# A nanobody against a helical patch of a DUF6891 protein

The surface this nanobody covers is a short helix bearing a threonine, a tryptophan and a tyrosine, together with neighbouring loops and a strand. It belongs to the target, a DUF6891 domain-containing protein from Phycisphaerales. None of these binders has been made or assayed, so every structure and binding effect is a prediction.

Target sequence: MTKDHTTMTTPTTNTTPRSTPRMTPDEVRDAIRAAFRNLRGRGYFCRMNFTCCSTCAWYEVPEGRAGKVVFYHRQDAQHLAEDGCCMLGWSGDGQEICEALREAGLKVEWNGSSDTRIQVASH

Starting nanobody: EVQLVESGGGLVQPGGSLRLSCAASGGTSSNYDMGWFRQAPGKEREFVAAIDMSSGSTAYADSVKGRFTISADNSKNTAYLQMNSLKPEDTAVYYCAKLRGKYRFDWGQGTLVTVSS

This is the structural model for those sequences.
Amino acid sequence: MTKDHTTMTTPTTNTTPRSTPRMTPDEVRDAIRAAFRNLRGRGYFCRMNFTCCSTCAWYEVPEGRAGKVVFYHRQDAQHLAEDGCCMLGWSGDGQEICEALREAGLKVEWNGSSDTRIQVASH
Amino acid sequence: EVQLVESGGGLVQPGGSLRLSCAASGGTSSNYDMGWFRQAPGKEREFVAAIDMSSGSTAYADSVKGRFTISADNSKNTAYLQMNSLKPEDTAVYYCAKLRGKYRFDWGQGTLVTVSS
Repeated sequence: MTKDHTTMTTPTTNTTPRSTPRMTPDEVRDAIRAAFRNLRGRGYFCRMNFTCCSTCAWYEVPEGRAGKVVFYHRQDAQHLAEDGCCMLGWSGDGQEICEALREAGLKVEWNGSSDTRIQVASH
Repeated sequence: EVQLVESGGGLVQPGGSLRLSCAASGGTSSNYDMGWFRQAPGKEREFVAAIDMSSGSTAYADSVKGRFTISADNSKNTAYLQMNSLKPEDTAVYYCAKLRGKYRFDWGQGTLVTVSS
């Protein structure tokens, strides 16, 4: 379920020839860092470059923290550097996580299922 | 109930090869990972390799890259670990693991691999 919170802008026209600003892979990574900082303030275990893969990442999550987690692993970081897209492993409140990611300026794709990862990218 | 049955361990000389198998039975057949961890005497259990059973994507610990290959046969719910160029430091009990959902691991009983002259 996608939350459409409104177009919040006042009556500013979209007069620029380019629609939404694109971010470089480094800017996407910086936005992820900002979202993770926000989510840590809400009790999430958040890690960038966290192990080599999802299996190893979930094994390494501290006991007692597995209910509120967001991470990307080193293979995801490689895709981010190459393509500007990053898949996130997560647990907890997917809507809350997506909102924090969007607030940081990321394009977020998620089908609403607790069994799937969340994708972030540049717009 | 998920059960994991490992096989293929044994004694092998350095430079040799072994192939481990892990067959999963019971449980759901939806999206999950299978893999291997290993534990050498006096050391903590460590990640070796994993495969996403639906996509075929694989990952390896740095210490085994280029020497070990994980693969799957989805029709048998079985993962395989081909271990080539074995070294004495690969000596360990190898545990098959199934990651279901996000953080729920099921473990096999372990199979001993000994690499010695």

Residues are numbered sequentially along each chain, not by an antibody scheme. In the starting model, the binder's framework residues F37, R45 and W107 gather around target Y59, while binder F47 covers target C52, C53, T55 and C56. The binding loops, CDR1 to CDR3, supply the other contacts. Every replacement is in the binder, and each variant is built from and compared with the running best, initially the starting nanobody.

## The face of the target helix

What does L99→Q do in CDR3, where leucine rests against target T55 and W58?

Result: The variant ranks worse and is set aside. Glutamine only grazes these residues, and the backbone of binder K102 loses its hydrogen bond to target W58. In this setting, the polar side chain seems to give up nonpolar packing with nothing in return.

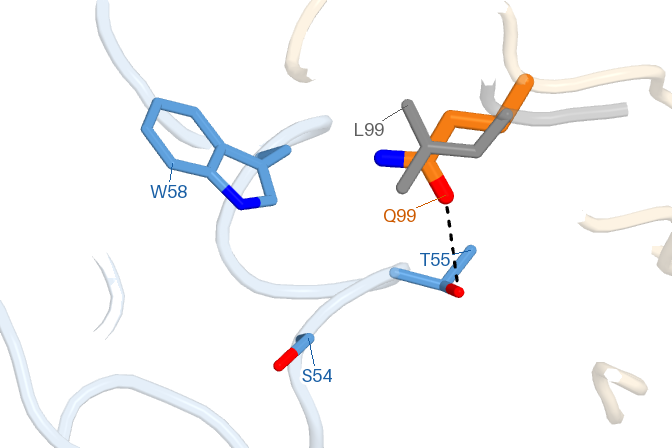
L99→Q beside target S54, T55 and W58, with the old side chain gray, the new one orange and target residues blue. Here and below, any dashes link polar atoms that lie close in one sampled model; the discussion ignores those that don't recur across predictions.

How does A50→Y/F105→H fare, given that A50 in CDR2 touches target T55, and F105 in CDR3 lies against target T55, W58 and Y59?

Result: The pair is predicted to bind far worse and is dropped. The binder cannot be placed reliably on the target. Crowding at position 50 and added polarity at 105 are both plausible causes, which this variant cannot separate.

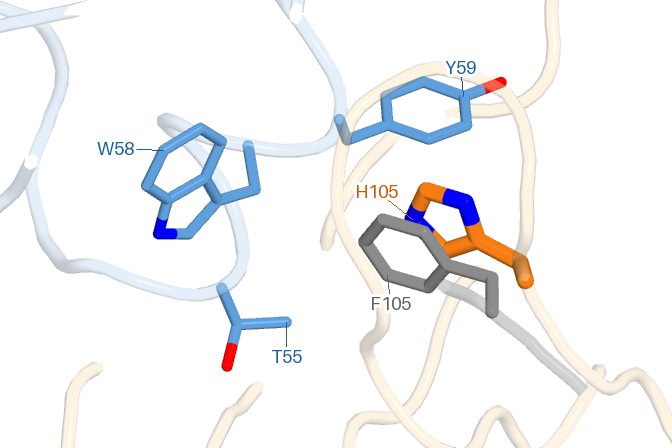
F105→H laid onto the earlier design's pose, with target T55, W58 and Y59.

What if F105→W puts a larger ring where phenylalanine meets target T55, W58 and Y59?

Result: Tryptophan comes out far behind in the prediction, with no dependable bound arrangement. Its double ring may be too large for the space, and F105 stays.

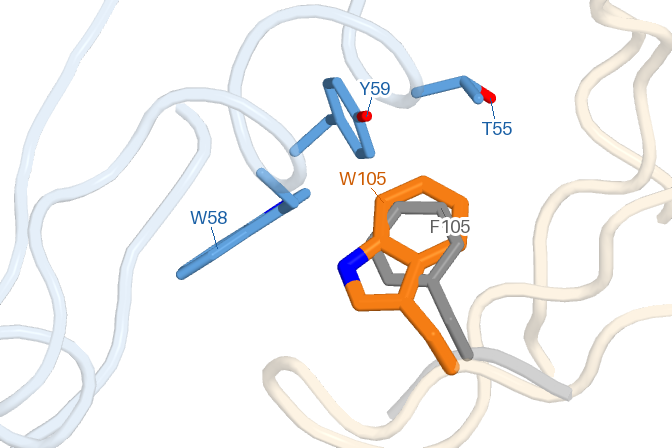
F105→W with target T55, W58 and Y59.

## The CDR2 edge

Does S55→D matter, at a CDR2 serine that makes no consistent contact with the target?

Result: The variant ranks about the same and is not kept. Aspartate finds no steady partner either, so the added charge probably faces solvent.

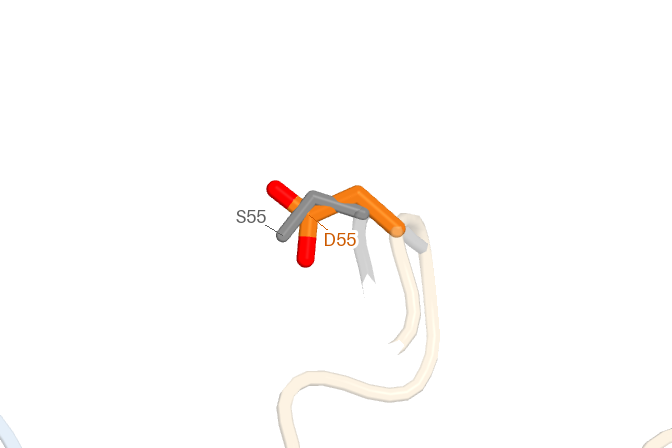
S55→D, with no target residue near enough to be drawn.

## CDR3 and the end of the helix

What comes of L99→Q/Y103→K in CDR3, where leucine touches target T55 and W58, and tyrosine leans on target W58 and A66?

Result: This variant is predicted to bind better and becomes the running best, carrying both replacements forward. Binder Q99 now hydrogen-bonds to target T55. Binder K103 hydrogen-bonds to the backbone of target W58, Y59 and V61, and lies along W58, V61, E63 and A66. The backbone bond from binder K102 to target W58 is again lost.

Backbone carbonyls at the end of a helix often lack partners, and lysine's flexible chain and positive tip plausibly suit them. Since L99→Q alone ranks worse, Y103→K makes the difference between the two variants. Whether glutamine helps once lysine is present remains unknown.

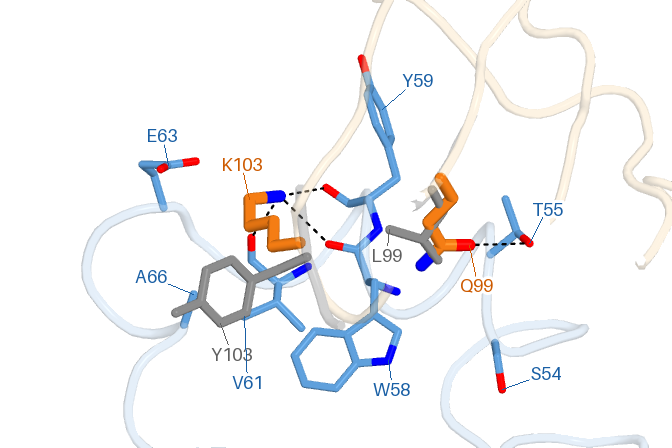
L99→Q/Y103→K with target S54, T55, W58, Y59, V61, E63 and A66.

How does K103→R compare, exchanging one positive side chain for another where lysine bonds to the backbone of target W58, Y59 and V61?

Result: The variant is expected to be a far weaker binder, so lysine stays. Arginine retains backbone bonds to target W58 and V61 and packing with W58 and A66, but loses the Y59 bond and the packing with V61 and E63. Its broad, flat tip may fit poorly where lysine's compact one sits.

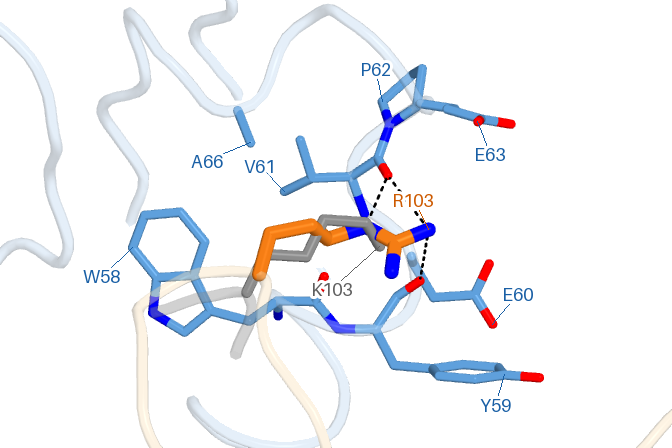
K103→R beside target W58 through E63, and A66.

## Around target T55 and W58

What happens when F105→G removes the side chain that lies against target T55, W58 and Y59?

Result: The variant ranks far worse and is discarded, with no trustworthy model of the complex. Glycine probably leaves a cavity and may also loosen the loop.

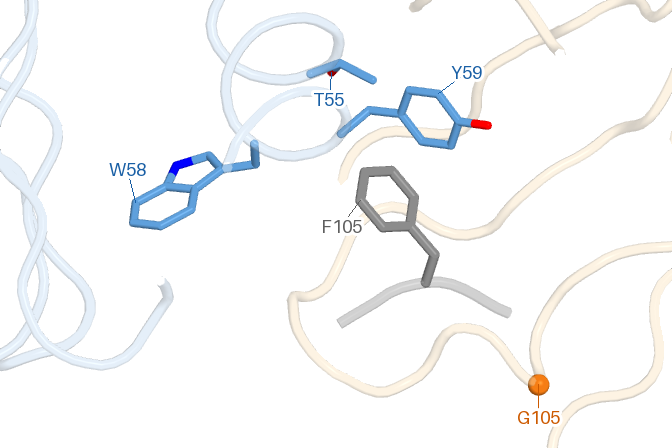
F105→G laid onto the earlier design's pose, with target T55, W58 and Y59.

What is the effect of A59→S/F105→Y, which adds a hydroxyl both to the CDR2 alanine touching target C53 and to the ring on target T55, W58 and Y59?

Result: The pair comes out behind in the prediction and is not kept. Binder S59 still touches target C53 and adds a hydrogen bond to target Q75. Binder Y105 bonds to the backbone of target T55 and Y59 while resting against W58 and Y59. The new bonds may not repay the cost of stripping water from the hydroxyls, though neither replacement can be blamed alone.

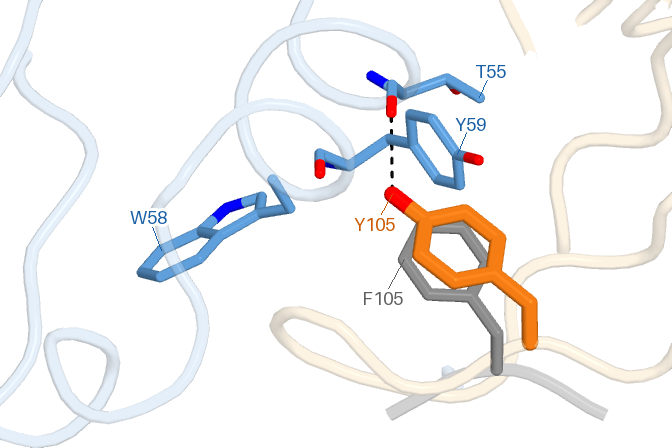
F105→Y with target T55, W58 and Y59.

What does D33→Y do in CDR1, where aspartate hydrogen-bonds to target T55?

Result: Predicted binding is essentially unchanged, and the running best stands. Tyrosine loses the bond and only brushes target T55. Either that bond is worth little, or shedding the negative charge offsets its loss.

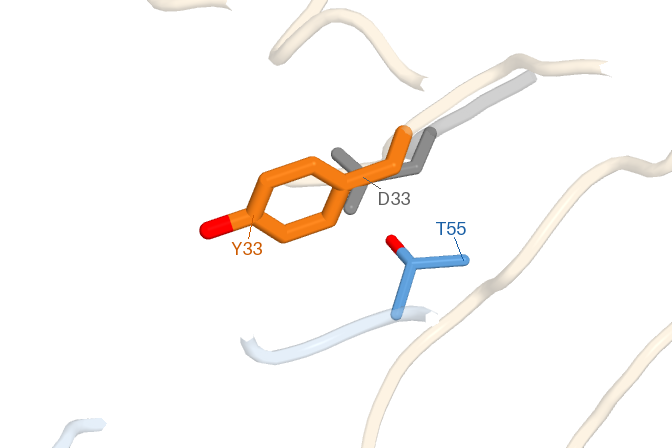
D33→Y with target T55.

How does F105→L fare, placing a branched, nonpolar side chain where the ring meets target T55, W58 and Y59?

Result: It is predicted to bind far worse, with no reliable placement, and is dropped. Being hydrophobic is apparently not enough, and the ring's flat shape may matter too.

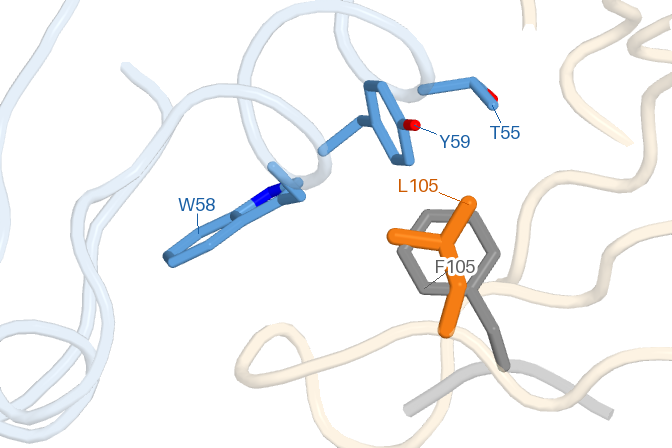
F105→L with target T55, W58 and Y59.

What about F105→T, which offers target T55, W58 and Y59 a methyl and a hydroxyl in place of the ring?

Result: Threonine ranks far worse and is not adopted. The binding arrangement is uncertain, but such a short side chain is unlikely to span the patch.

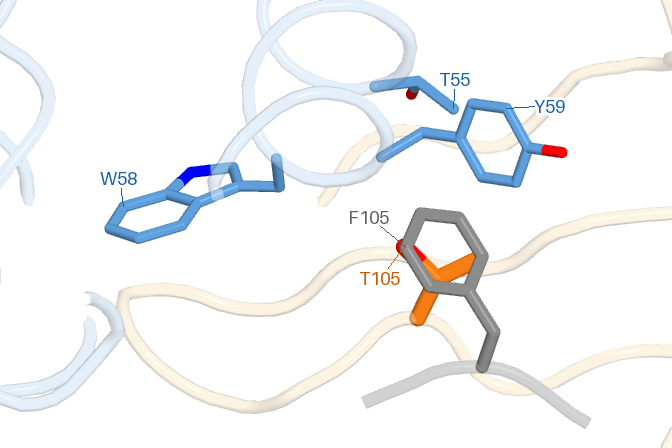
F105→T with target T55, W58 and Y59.

Where does F105→S stand, with a small polar group replacing the ring on that same patch?

Result: The variant is expected to be a much weaker binder and is set aside. No convincing complex emerges, presumably because serine supplies almost none of the lost nonpolar surface.

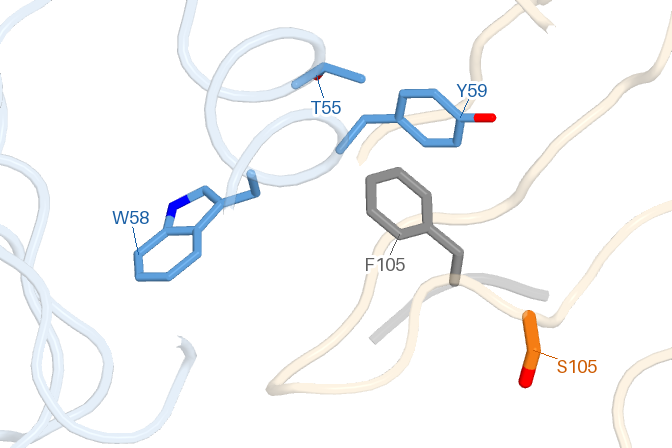
F105→S laid onto the earlier design's pose, with target T55, W58 and Y59.

What does F105→H do on its own, keeping a flat ring at the position facing target T55, W58 and Y59?

Result: Histidine comes out far behind in the prediction, without a well-defined position on the target, so F105 remains. Its ring is probably too small or too polar. This replacement could thus account for the earlier A50→Y/F105→H result, leaving the effect of A50→Y unknown.

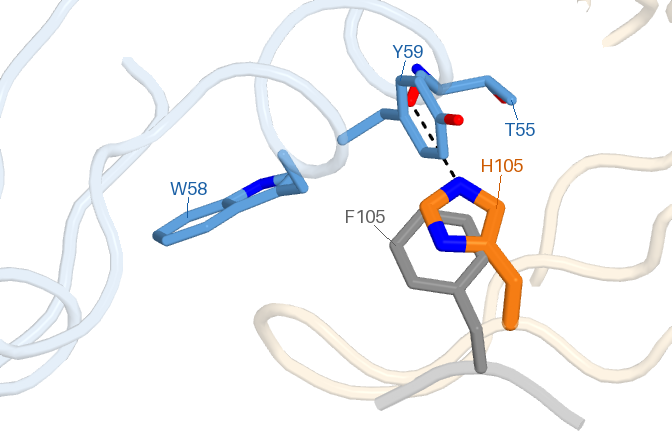
F105→H with target T55, W58 and Y59.

What follows from K103→R/F105→N, which changes both the lysine bonded to the end of the target helix and the ring on target T55, W58 and Y59?

Result: The pair ranks far worse and is dropped, its model too uncertain to show contacts. K103→R alone already carries a large penalty, so asparagine's share cannot be judged.

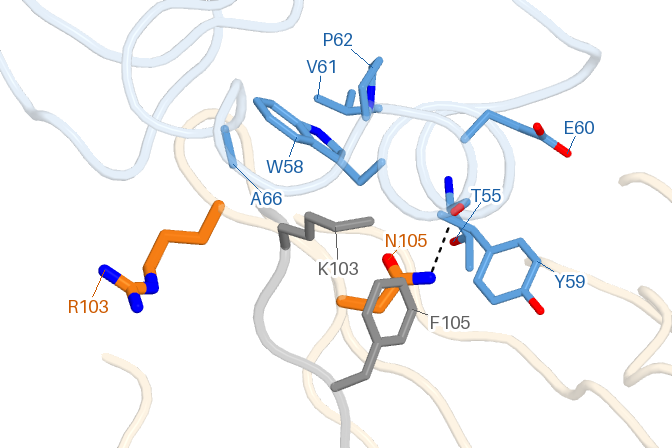
K103→R/F105→N with target T55, W58 through P62, and A66.

How does F105→V compare, with a compact hydrocarbon replacing the ring against target T55, W58 and Y59?

Result: The variant is predicted to bind far worse and is not kept. It cannot be positioned with any certainty, and valine, like leucine, probably lacks the reach and flat face this site favors.

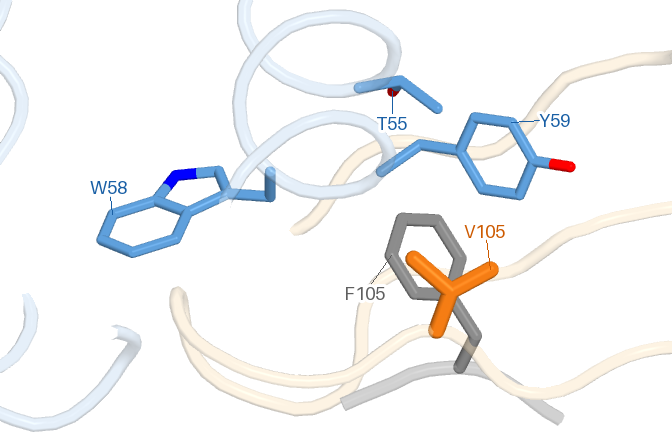
F105→V with target T55, W58 and Y59.

What does K103→V do, where lysine bonds to the backbone of target W58, Y59 and V61 and also touches E63 and A66?

Result: Valine ranks worse, so lysine is retained. Valine touches target W58 and A66 but cannot form the backbone bonds, which likely explains the drop. Arginine keeps some of those bonds yet fares worse still, suggesting that fit matters here as well as bonding.

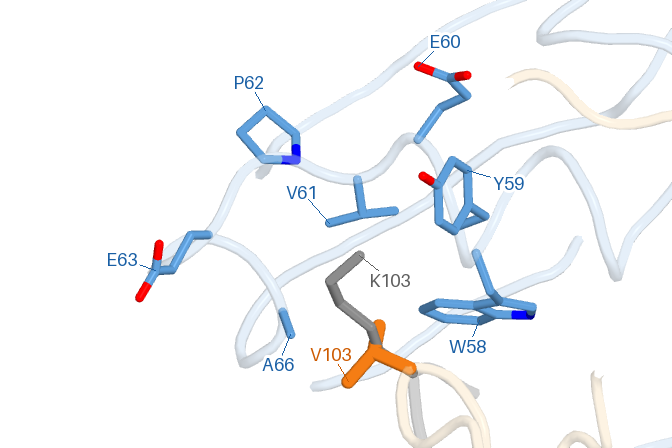
K103→V beside target W58 through E63, and A66.

## CDR1 and the middle of CDR3

What happens with D33→N, which swaps the aspartate bonded to target T55 for its neutral amide counterpart?

Result: The variant comes out ahead in the prediction and becomes the running best. Asparagine keeps the hydrogen bond to target T55, and a neutral group probably costs less to bury than a charged one. That reading also fits D33→Y, which sheds both charge and bond and ends up level.

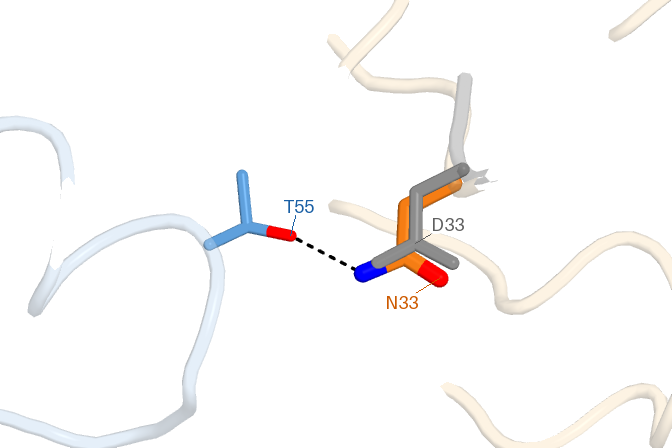
D33→N with target T55.

What is the effect of G101→P, at a CDR3 glycine with no lasting contact with the target?

Result: This variant is expected to be a far stronger binder and takes over as the running best. Proline rests against target D115. Elsewhere, binder N31 gains a hydrogen bond to the backbone of target D115, the backbone of binder T58 bonds to target Q75, and binder K102 regains contact with target S91. Proline restricts backbone motion, so besides adding its own contact it may hold CDR3 in a shape that suits the target.

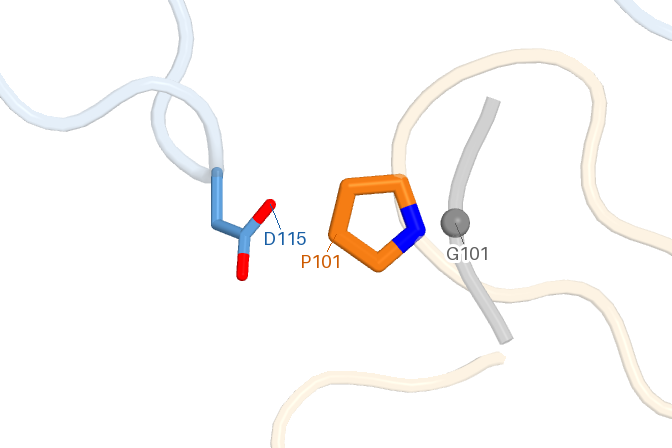
G101→P with target D115.

How does K103→F fare, replacing the lysine that bonds to the backbone of target W58, Y59 and V61 and lies against W58, E63 and A66?

Result: Phenylalanine ranks far worse, with no reliable bound model, and lysine stays. The ring cannot donate hydrogen bonds and may be too bulky here. The similar tyrosine is accommodated in the starting design, however, so the contacts do not fully explain the size of the drop.

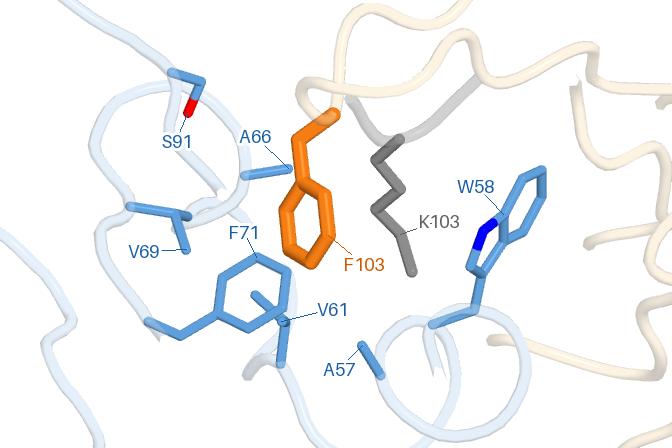
K103→F with target A57, W58, V61, A66, V69, F71 and S91.

## The whole interface

The best design overall carries D33→N/L99→Q/G101→P/Y103→K. It is predicted to bind far better than the starting nanobody, and its interface is modelled with confidence.

Final sequence: EVQLVESGGGLVQPGGSLRLSCAASGGTSSNYNMGWFRQAPGKEREFVAAIDMSSGSTAYADSVKGRFTISADNSKNTAYLQMNSLKPEDTAVYYCAKQRPKKRFDWGQGTLVTVSS

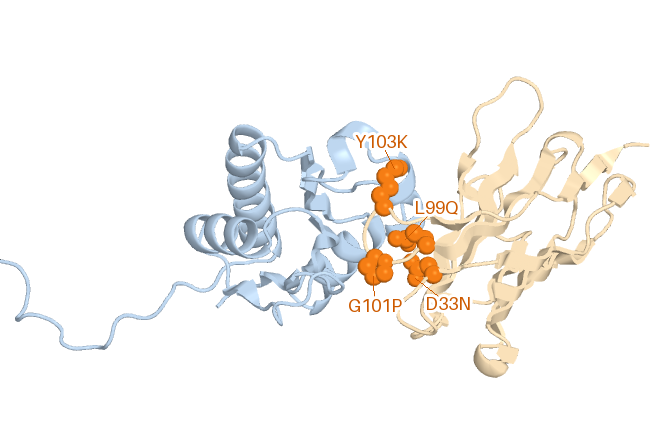
The final complex, with the target pale blue, the binder pale orange and the side chains that differ from the start as orange spheres.

The predictions favor a nonpolar core over target T55, W58 and Y59, with phenylalanine at binder position 105. Framework residues F37, R45, F47 and W107 also cover the helix, although no variant tests them. Beside this core, the favored design uses neutral amides, binder N33 and Q99, to hydrogen-bond to target T55, with Q99 supported only alongside K103. That lysine is the preferred partner for the target backbone at the end of the helix.

Toward target D115, the predictions favor proline at binder position 101. In the final model, binder N31 bonds to the backbone of that aspartate and binder R104 forms a salt bridge with it, while binder K102 reaches the backbone of target W90 and S114.

The changes to avoid, by these predictions, are any of the smaller, larger or more polar side chains tried at binder position 105, and arginine, valine or phenylalanine at 103. Extra hydrogen bonds alone do not ensure a better rank: the favored design keeps its phenylalanine packing and places well-fitting polar groups around it.